Scientist: The surface our binder covers is a strand and its neighbouring helices on a Bacillota dTTP/UTP pyrophosphatase.

The target sequence is: MKKIILASASPRRKELLLKYNIKPIIIESKIEERISQKETAAQIAMALSFEKANQVAKGFKDGEIIIGADTIVTCKGKVLGKPKNQDEGKDMLKFLSGKEHEVITGISIVKSNSNIKIIDYERTMVKFRKLTYKKIENYIKTKEYIDKAGGYAIQGLGGILVESINGCYFNVMGLPIYKLDILLERHFDISLL

The starting 63-residue minibinder is: MKEYAEIKIDPKKSPREQALEAVKEMKENGIPGELVVKSKNPEKQDKLIRAVIKIYLKELFKR

This is the structural model for those sequences.
């Protein structure tokens, strides 16, 4: 059985893999996560996913499969990181209200001690319903916005904020599992089912 | 039909040259973003991957 290592501390990415009976070894990358005004969301997501997987892979030599992922939210050209406080969370939800935004996840797979490295990305368009000031305040009171790019979680209570999506739902959670299955099967003969 | 771009490192070409070739292949074949790089030279492999990210993603947002 091939060992799978997730180069991410994200509990949601781990939980998604566990659904398919993949019990990954979790090793958090030491790569500094920066958002540059000069780089696009896709550039940031793909580059960070690759550097995380690549760094972790250096600690392994037995053909382990290292998966890196990084998710960026962008709306109207602005990258939306994790809110620093309650007011920033409110501001993000106000900004997203009634608009479409993009969720872009870079995904990378590096097999340790091998000659193959794989990079891809997934893009999902998310449309927020128009939000009243009261709805925004009530959502922020739940504290679900904490540690979430864009200040919301589609899988959680934030589901009521989302009018529609075009693309992979699980990408919005942070890991496009359908694409991961394609990449693992195509290149490593690993099927999630 | 081609669903991904596969690149084997050519030691006679710079990472930039090969990245431009990879991006051209991806665009001509309608490959959305999957890139597979095979090389026994990790330094050149990583440079190529980084170059593709820089070049391809600029082209992506021009659409």
């Amino acid at each position: 059985m091939k060992k799978i290592i997730l180069a991410s501390a994200s509990p949601r990415r781990k939980e998604l893999l566990l659904k398919y009976n993949i019990k990954p070894i979790i090793i958090e990358s030491k790569i500094e996560e920066r958002i540059s005004q000069k780089e696009t969301a896709a550039q940031i997501a793909m580059a960070l996913s690759f550097e995380k997987a690549n760094q972790v892979a250096k600690g392994f030599k037995d053909g382990e499969i290292i998966i890196g992922a990084d998710t960026i939210v962008t709306c109207k050209g602005k990258v939306l990181g994790k809110p620093k406080n309650q007011d920033e969370g409110k501001d993000m939800l106000k900004f997203l209200s009634g608009k479409e935004h993009e969720v872009i996840t870079g995904i990378s797979i590096v097999k340790s001690n091998s000659n193959i490295k794989i990079i891809d990305y997934e893009r999902t368009m998310v449309k927020f319903r128009k939000l009243t000031y009261k709805k925004i305040e009530n959502y922020i009171k739940t504290k679900e916005y904490i540690d979430k790019a864009g200040g919301y979680a589609i899988q959680g209570l934030g589901g009521i904020l989302v009018e529609s999506i075009n693309g992979c739902y699980f990408n919005v959670m942070g890991l496009p599992i359908y694409k991961l299955d394609i990449l693992l099967e195509r290149h490593f003969d690993i099927s999630l089912l | 039909m081609k669903e991904y771009a596969e690149i084997k490192i050519d030691p006679k070409k710079s990472p930039r040259e090969q990245a431009l070739e990879a991006v051209k292949e991806m665009k001509e074949n309608g490959i959305p973003g999957e890139l597979v790089v095979k090389s026994k030279n990790p330094e050149k492999q990583d440079k190529l991957i980084r170059a593709v990210i820089k070049i391809y993603l600029k082209e992506l947002f021009k659409r």

How do they meet?

Colleague: Every structure and outcome here is computed rather than measured. The binder's second strand pairs with the target's backbone at Lys117 and Ile119, while its second helix lies against target Gln43, Met46 and Phe50. We compare each mutant with the template, meaning the best design so far.

Scientist: Will E34R let the binder engage the target more strongly?

Colleague: No, less strongly, the prediction says. In a binder loop, Glu34 forms a salt bridge with target Arg186 and a hydrogen bond with His187, despite sitting near negative Asp120. Arginine pairs with Asp120 but loses both links and approaches the target's positive Lys179, apparently a poor trade.

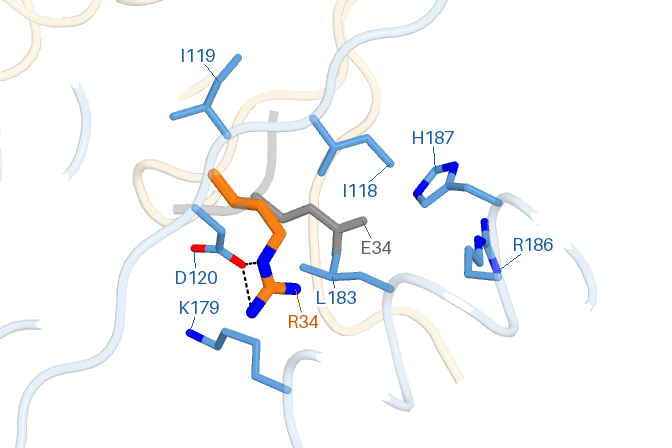
E34R near target Asp120, Lys179, Arg186 and His187, with the old side chain gray, the new one orange and target residues blue. Each close-up shows one of several predicted models, with close polar atoms joined by dashes; a bond that most other predictions lack is treated as absent in the text.

Scientist: What does V37K/L57T do to the strength of the complex?

Colleague: It is predicted to weaken it greatly. Binder Val37 pairs with the backbone of target Lys117, and helical Leu57 rests against target Ala42, Gln43 and Met46. The mutant has no reliable bound arrangement. Losing two hydrophobic side chains may explain that, but this pair cannot separate their effects.

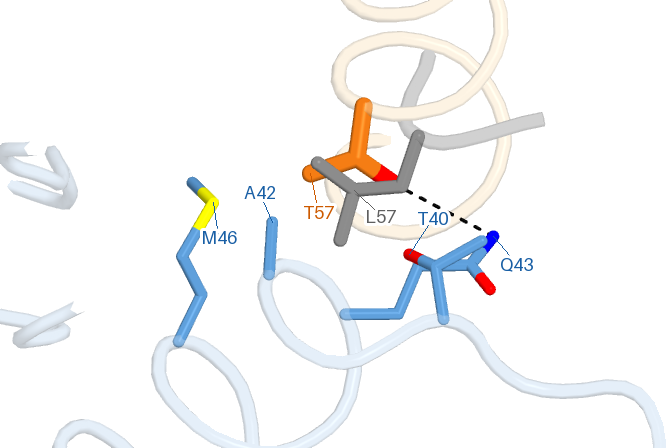
L57T beside target Thr40, Ala42, Gln43 and Met46.

Scientist: Would you call L35D a stronger or weaker binder?

Colleague: Much weaker, as modelled. Binder Leu35 makes a backbone hydrogen bond with target Ile119, and with aspartate the binder cannot be placed with confidence. Aspartate is charged and generally suits strands poorly, so it may disrupt the pairing.

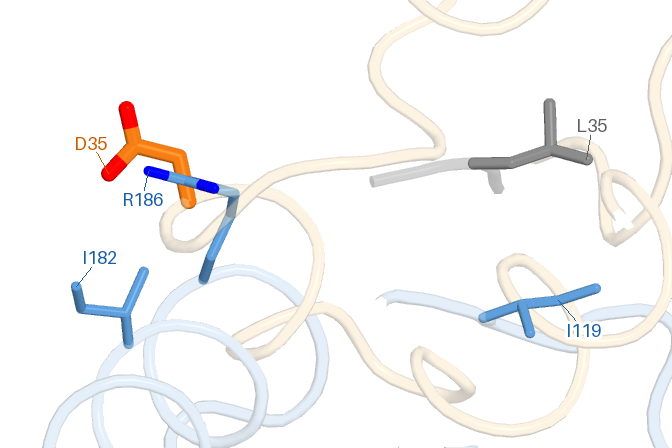
L35D, laid onto the template's pose, near target Ile119, Ile182 and Arg186.

Scientist: Does Y4F/S39G bind more tightly than the template?

Colleague: Yes, it is predicted to, and it becomes the template. Both loop positions keep their contacts: Phe4, lacking tyrosine's hydroxyl, still lies against target Arg186 and His187, and Gly39 still bonds to the backbone of target Asn115. Binder Leu35 now also nestles against target Ile119. The strand may settle better, though neither mutation alone can claim the credit.

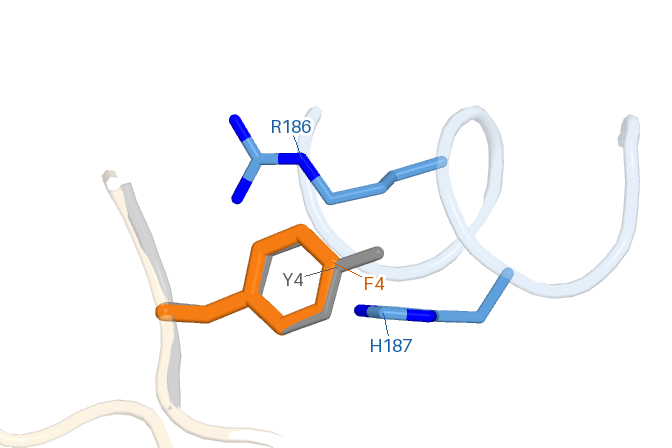
Y4F beside target Arg186 and His187.

Scientist: Would G39S/I53T be a gain or a loss for binding?

Colleague: Neither, by prediction, so the template stays. Ser39 keeps the backbone bond. On the binder's helix, Ile53 touches target Gln43, Met46, Ala47 and Ile119, whereas the smaller, polar threonine touches Phe50. Binder Gln45 loses contacts, but Asp46 gains a salt bridge to target Lys58, among other shifts that may cancel out.

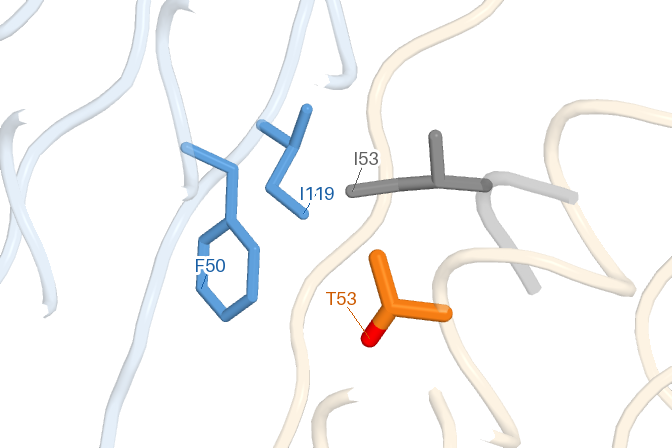
I53T near target Phe50 and Ile119, with the template laid onto the new pose.

Scientist: Should we consider R63D a downgrade?

Colleague: No, the computed result is essentially a lateral move. The binder's terminal Arg63 sits near target Arg123, and aspartate makes no lasting contact. Removing that repulsion seems to matter little, so Arg63 stays.

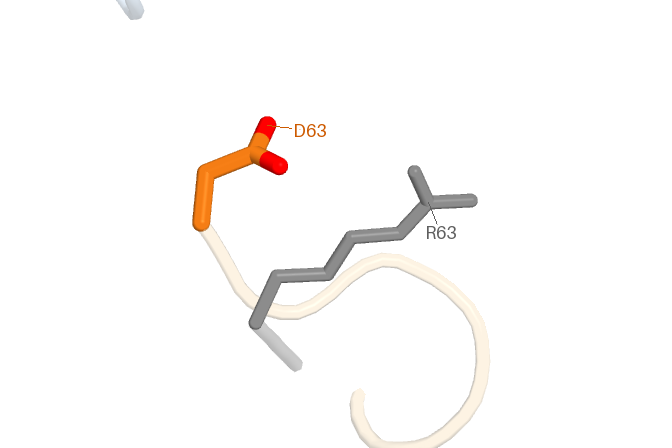
R63D, with the template laid onto the new pose and no target residue close enough to draw.

Scientist: Will L57F make the binder engage more strongly?

Colleague: Yes, predicted binding is stronger, and this becomes the template. Leu57 touches target Ala42, Gln43, Met46 and Tyr121. Phenylalanine keeps Met46 and Tyr121 and adds a backbone hydrogen bond with target Thr40, while binder Lys58 now meets Gln43. An aromatic ring plausibly fits well beside methionine and tyrosine.

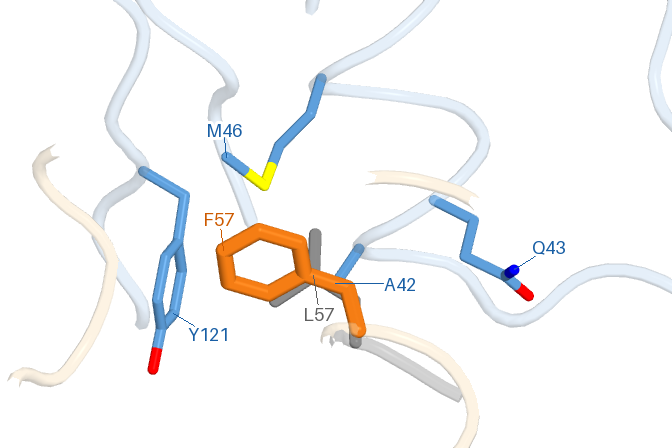
L57F among target Ala42, Gln43, Met46 and Tyr121.

Scientist: What does A5E do to the complex's strength?

Colleague: Nothing notable is predicted, and Ala5 stays. Neither alanine nor glutamate holds a contact with the target from this spot in the binder's first strand, which probably explains it.

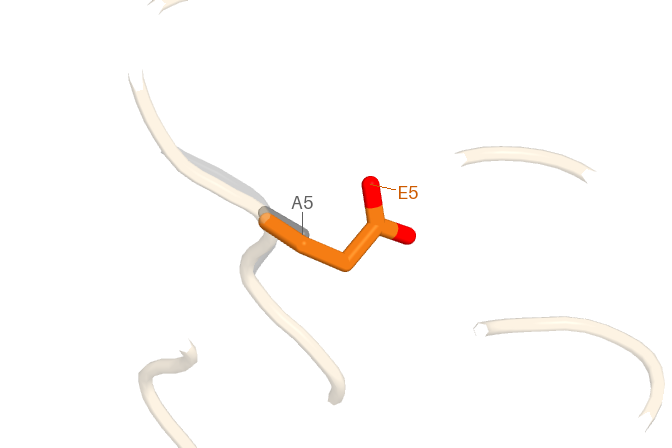
A5E, with no target residue close enough to draw.

Scientist: With V36E/G39H, is the binder stronger or weaker?

Colleague: Far weaker, in the prediction. Strand residue Val36 lies against target Ile116, Ile118 and His187. Glutamate keeps these and hydrogen-bonds to His187, while His39 retains its backbone bond and adds contacts with target Asn115 and Lys117. However, binder Leu35, Ile53 and Phe57 each lose a contact. Burying a charge against isoleucines may be costly, or histidine may crowd the loop.

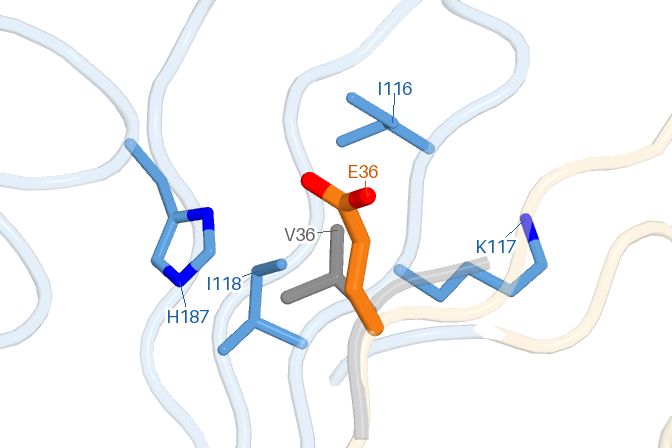
V36E beside target Ile116, Lys117, Ile118 and His187.

Scientist: Does the F4Y mutant bind more tightly than the template?

Colleague: No, it is expected to bind about as tightly, so Phe4 remains. Either ring rests on target Arg186 and His187. That hints that S39G drove the earlier gain, but restoring serine alongside I53T costs nothing evident, so the credit remains uncertain.

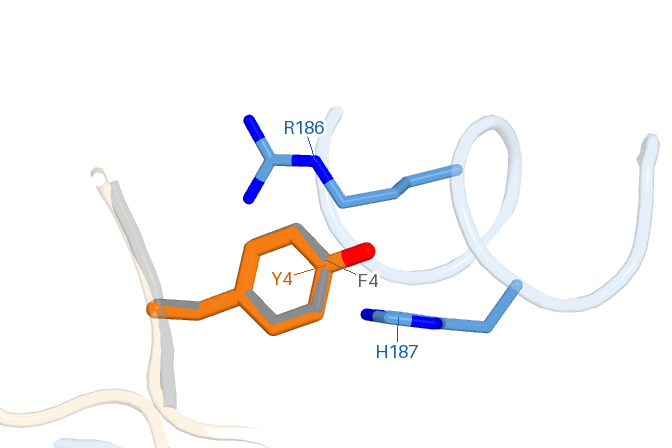
F4Y beside target Arg186 and His187.

Scientist: Is I53Y a gain or a loss?

Colleague: A predicted loss. Tyrosine keeps the backbone bond with target Gln43 and the contact with Ala47, but gives up isoleucine's packing against Gln43, Met46 and Ile119. Binder Phe57 also loses its bond with target Thr40. The ring is probably too bulky for the helix to seat closely.

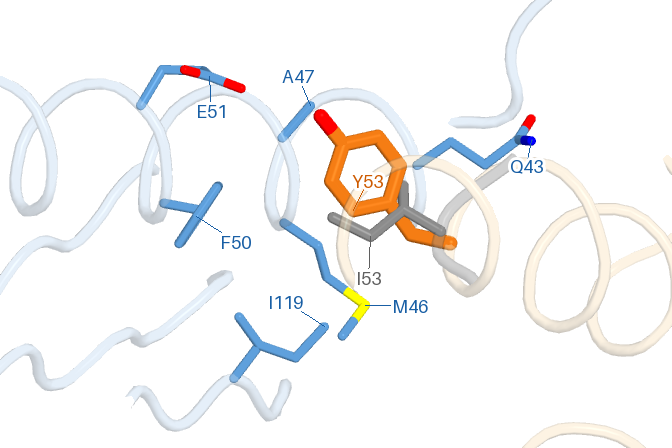
I53Y among target Gln43, Met46, Ala47, Phe50 and Ile119.

Scientist: Would F4W/I49N count as a downgrade?

Colleague: Yes, a large one by prediction. Phe4 covers target Arg186 and His187, and helical Ile49 sits against target Phe50, Lys117 and Ile119. No dependable complex emerges for the mutant. Polar asparagine may suit that largely greasy patch badly, although the larger tryptophan could also contribute.

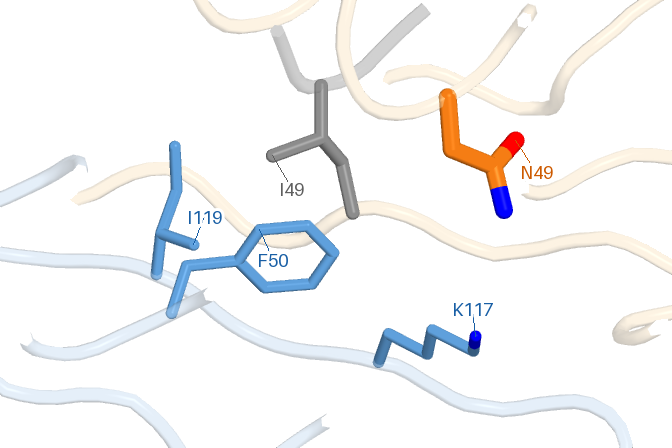
I49N, laid onto the template's pose, near target Phe50, Lys117 and Ile119.

Scientist: Will I53V let the binder engage more strongly?

Colleague: No, about as strongly, as modelled, and Ile53 stays. Valine keeps the contacts with target Gln43 and Met46 but no longer reaches Ala47 or Ile119. This position seems to tolerate shrinking better than growing.

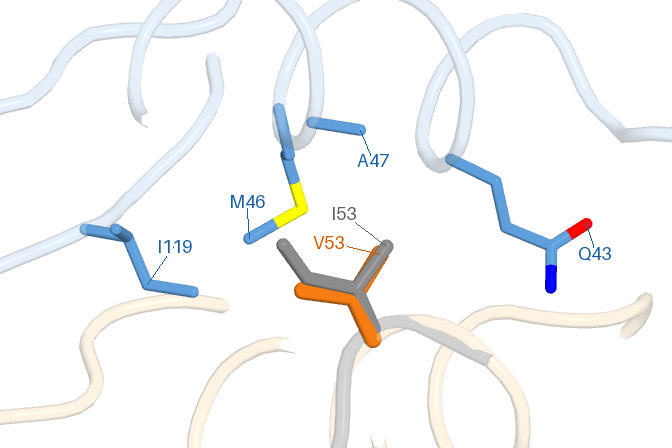
I53V beside target Gln43, Met46, Ala47 and Ile119.

Scientist: What does V37K alone do to the strength of the complex?

Colleague: It sharply weakens predicted binding. Where Val37 pairs with target Lys117, the mutant finds no convincing placement, so V37K could account for the earlier V37K/L57T result. A backbone contact does not explain the side-chain preference. Lysine might disturb the binder's fold or repel Lys117.

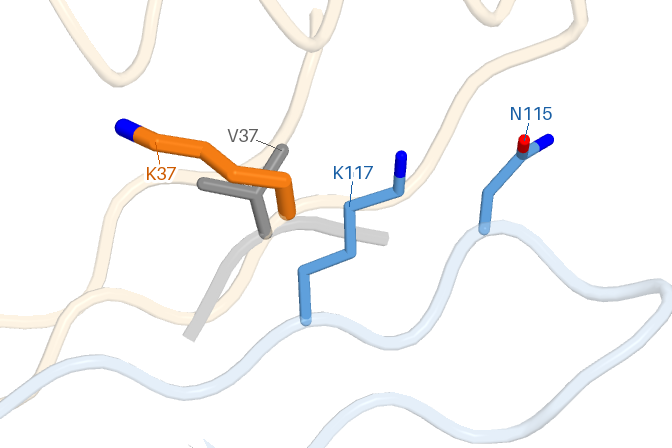
V37K near target Asn115 and Lys117.

Scientist: Would you call K38R stronger or weaker?

Colleague: Neither; predicted binding is comparable, so Lys38 stays. Both long, positive side chains lean from the binder's strand onto target Ile116, apparently doing the same job.

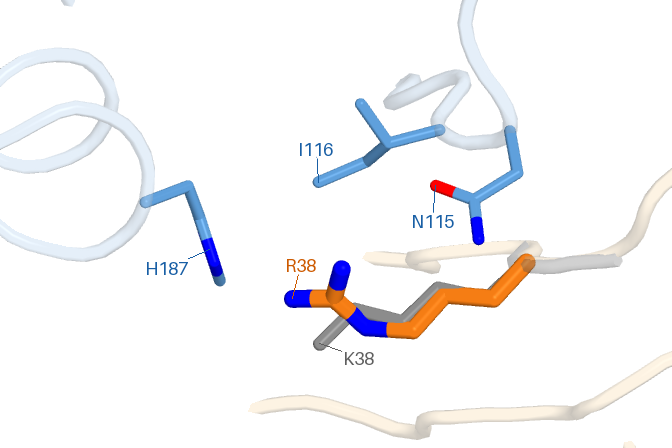
K38R beside target Asn115, Ile116 and His187.

Scientist: Which design is best overall?

Colleague: The one carrying Y4F/S39G/L57F, which has a confidently modelled interface and is predicted to bind far better than the start.

Its sequence is: MKEFAEIKIDPKKSPREQALEAVKEMKENGIPGELVVKGKNPEKQDKLIRAVIKIYFKELFKR

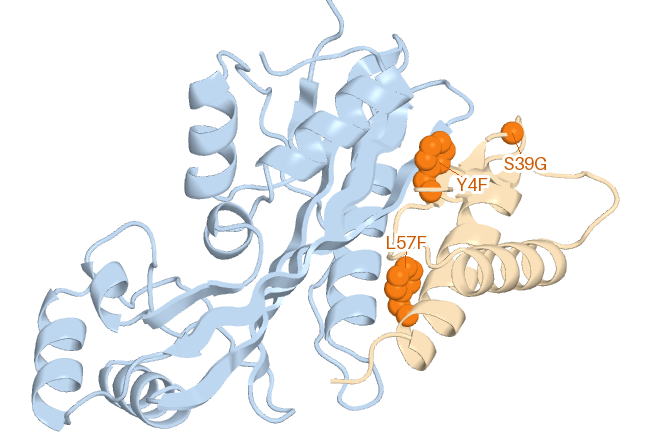
The whole final complex, with the target pale blue, the binder pale orange and the changes Y4F/S39G/L57F as orange spheres.

Scientist: So what does this target want from a binder?

Colleague: The predictions favor a binder strand with hydrophobic Leu35, Val36 and Val37, paired along target Lys117 to Ile119. Beside it, they favor acidic Glu34 facing target Arg186 and His187, with either phenylalanine or tyrosine at binder position 4. Small glycine or serine fits position 39, perhaps with an edge for glycine.

On the binder's helix, they favor aromatic Phe57 against target Met46 and Tyr121, compact isoleucine or valine at 53, and probably hydrophobic Ile49 against target Phe50. The substitutions at binder positions 5, 38 and 63 make little difference.

They argue against reversing the charge at 34, putting aspartate at 35 or lysine at 37, and placing a bulky ring at 53. A charge at 36, a large residue at 39 and a polar one at 49 are also suspect, though that evidence comes only from paired mutations.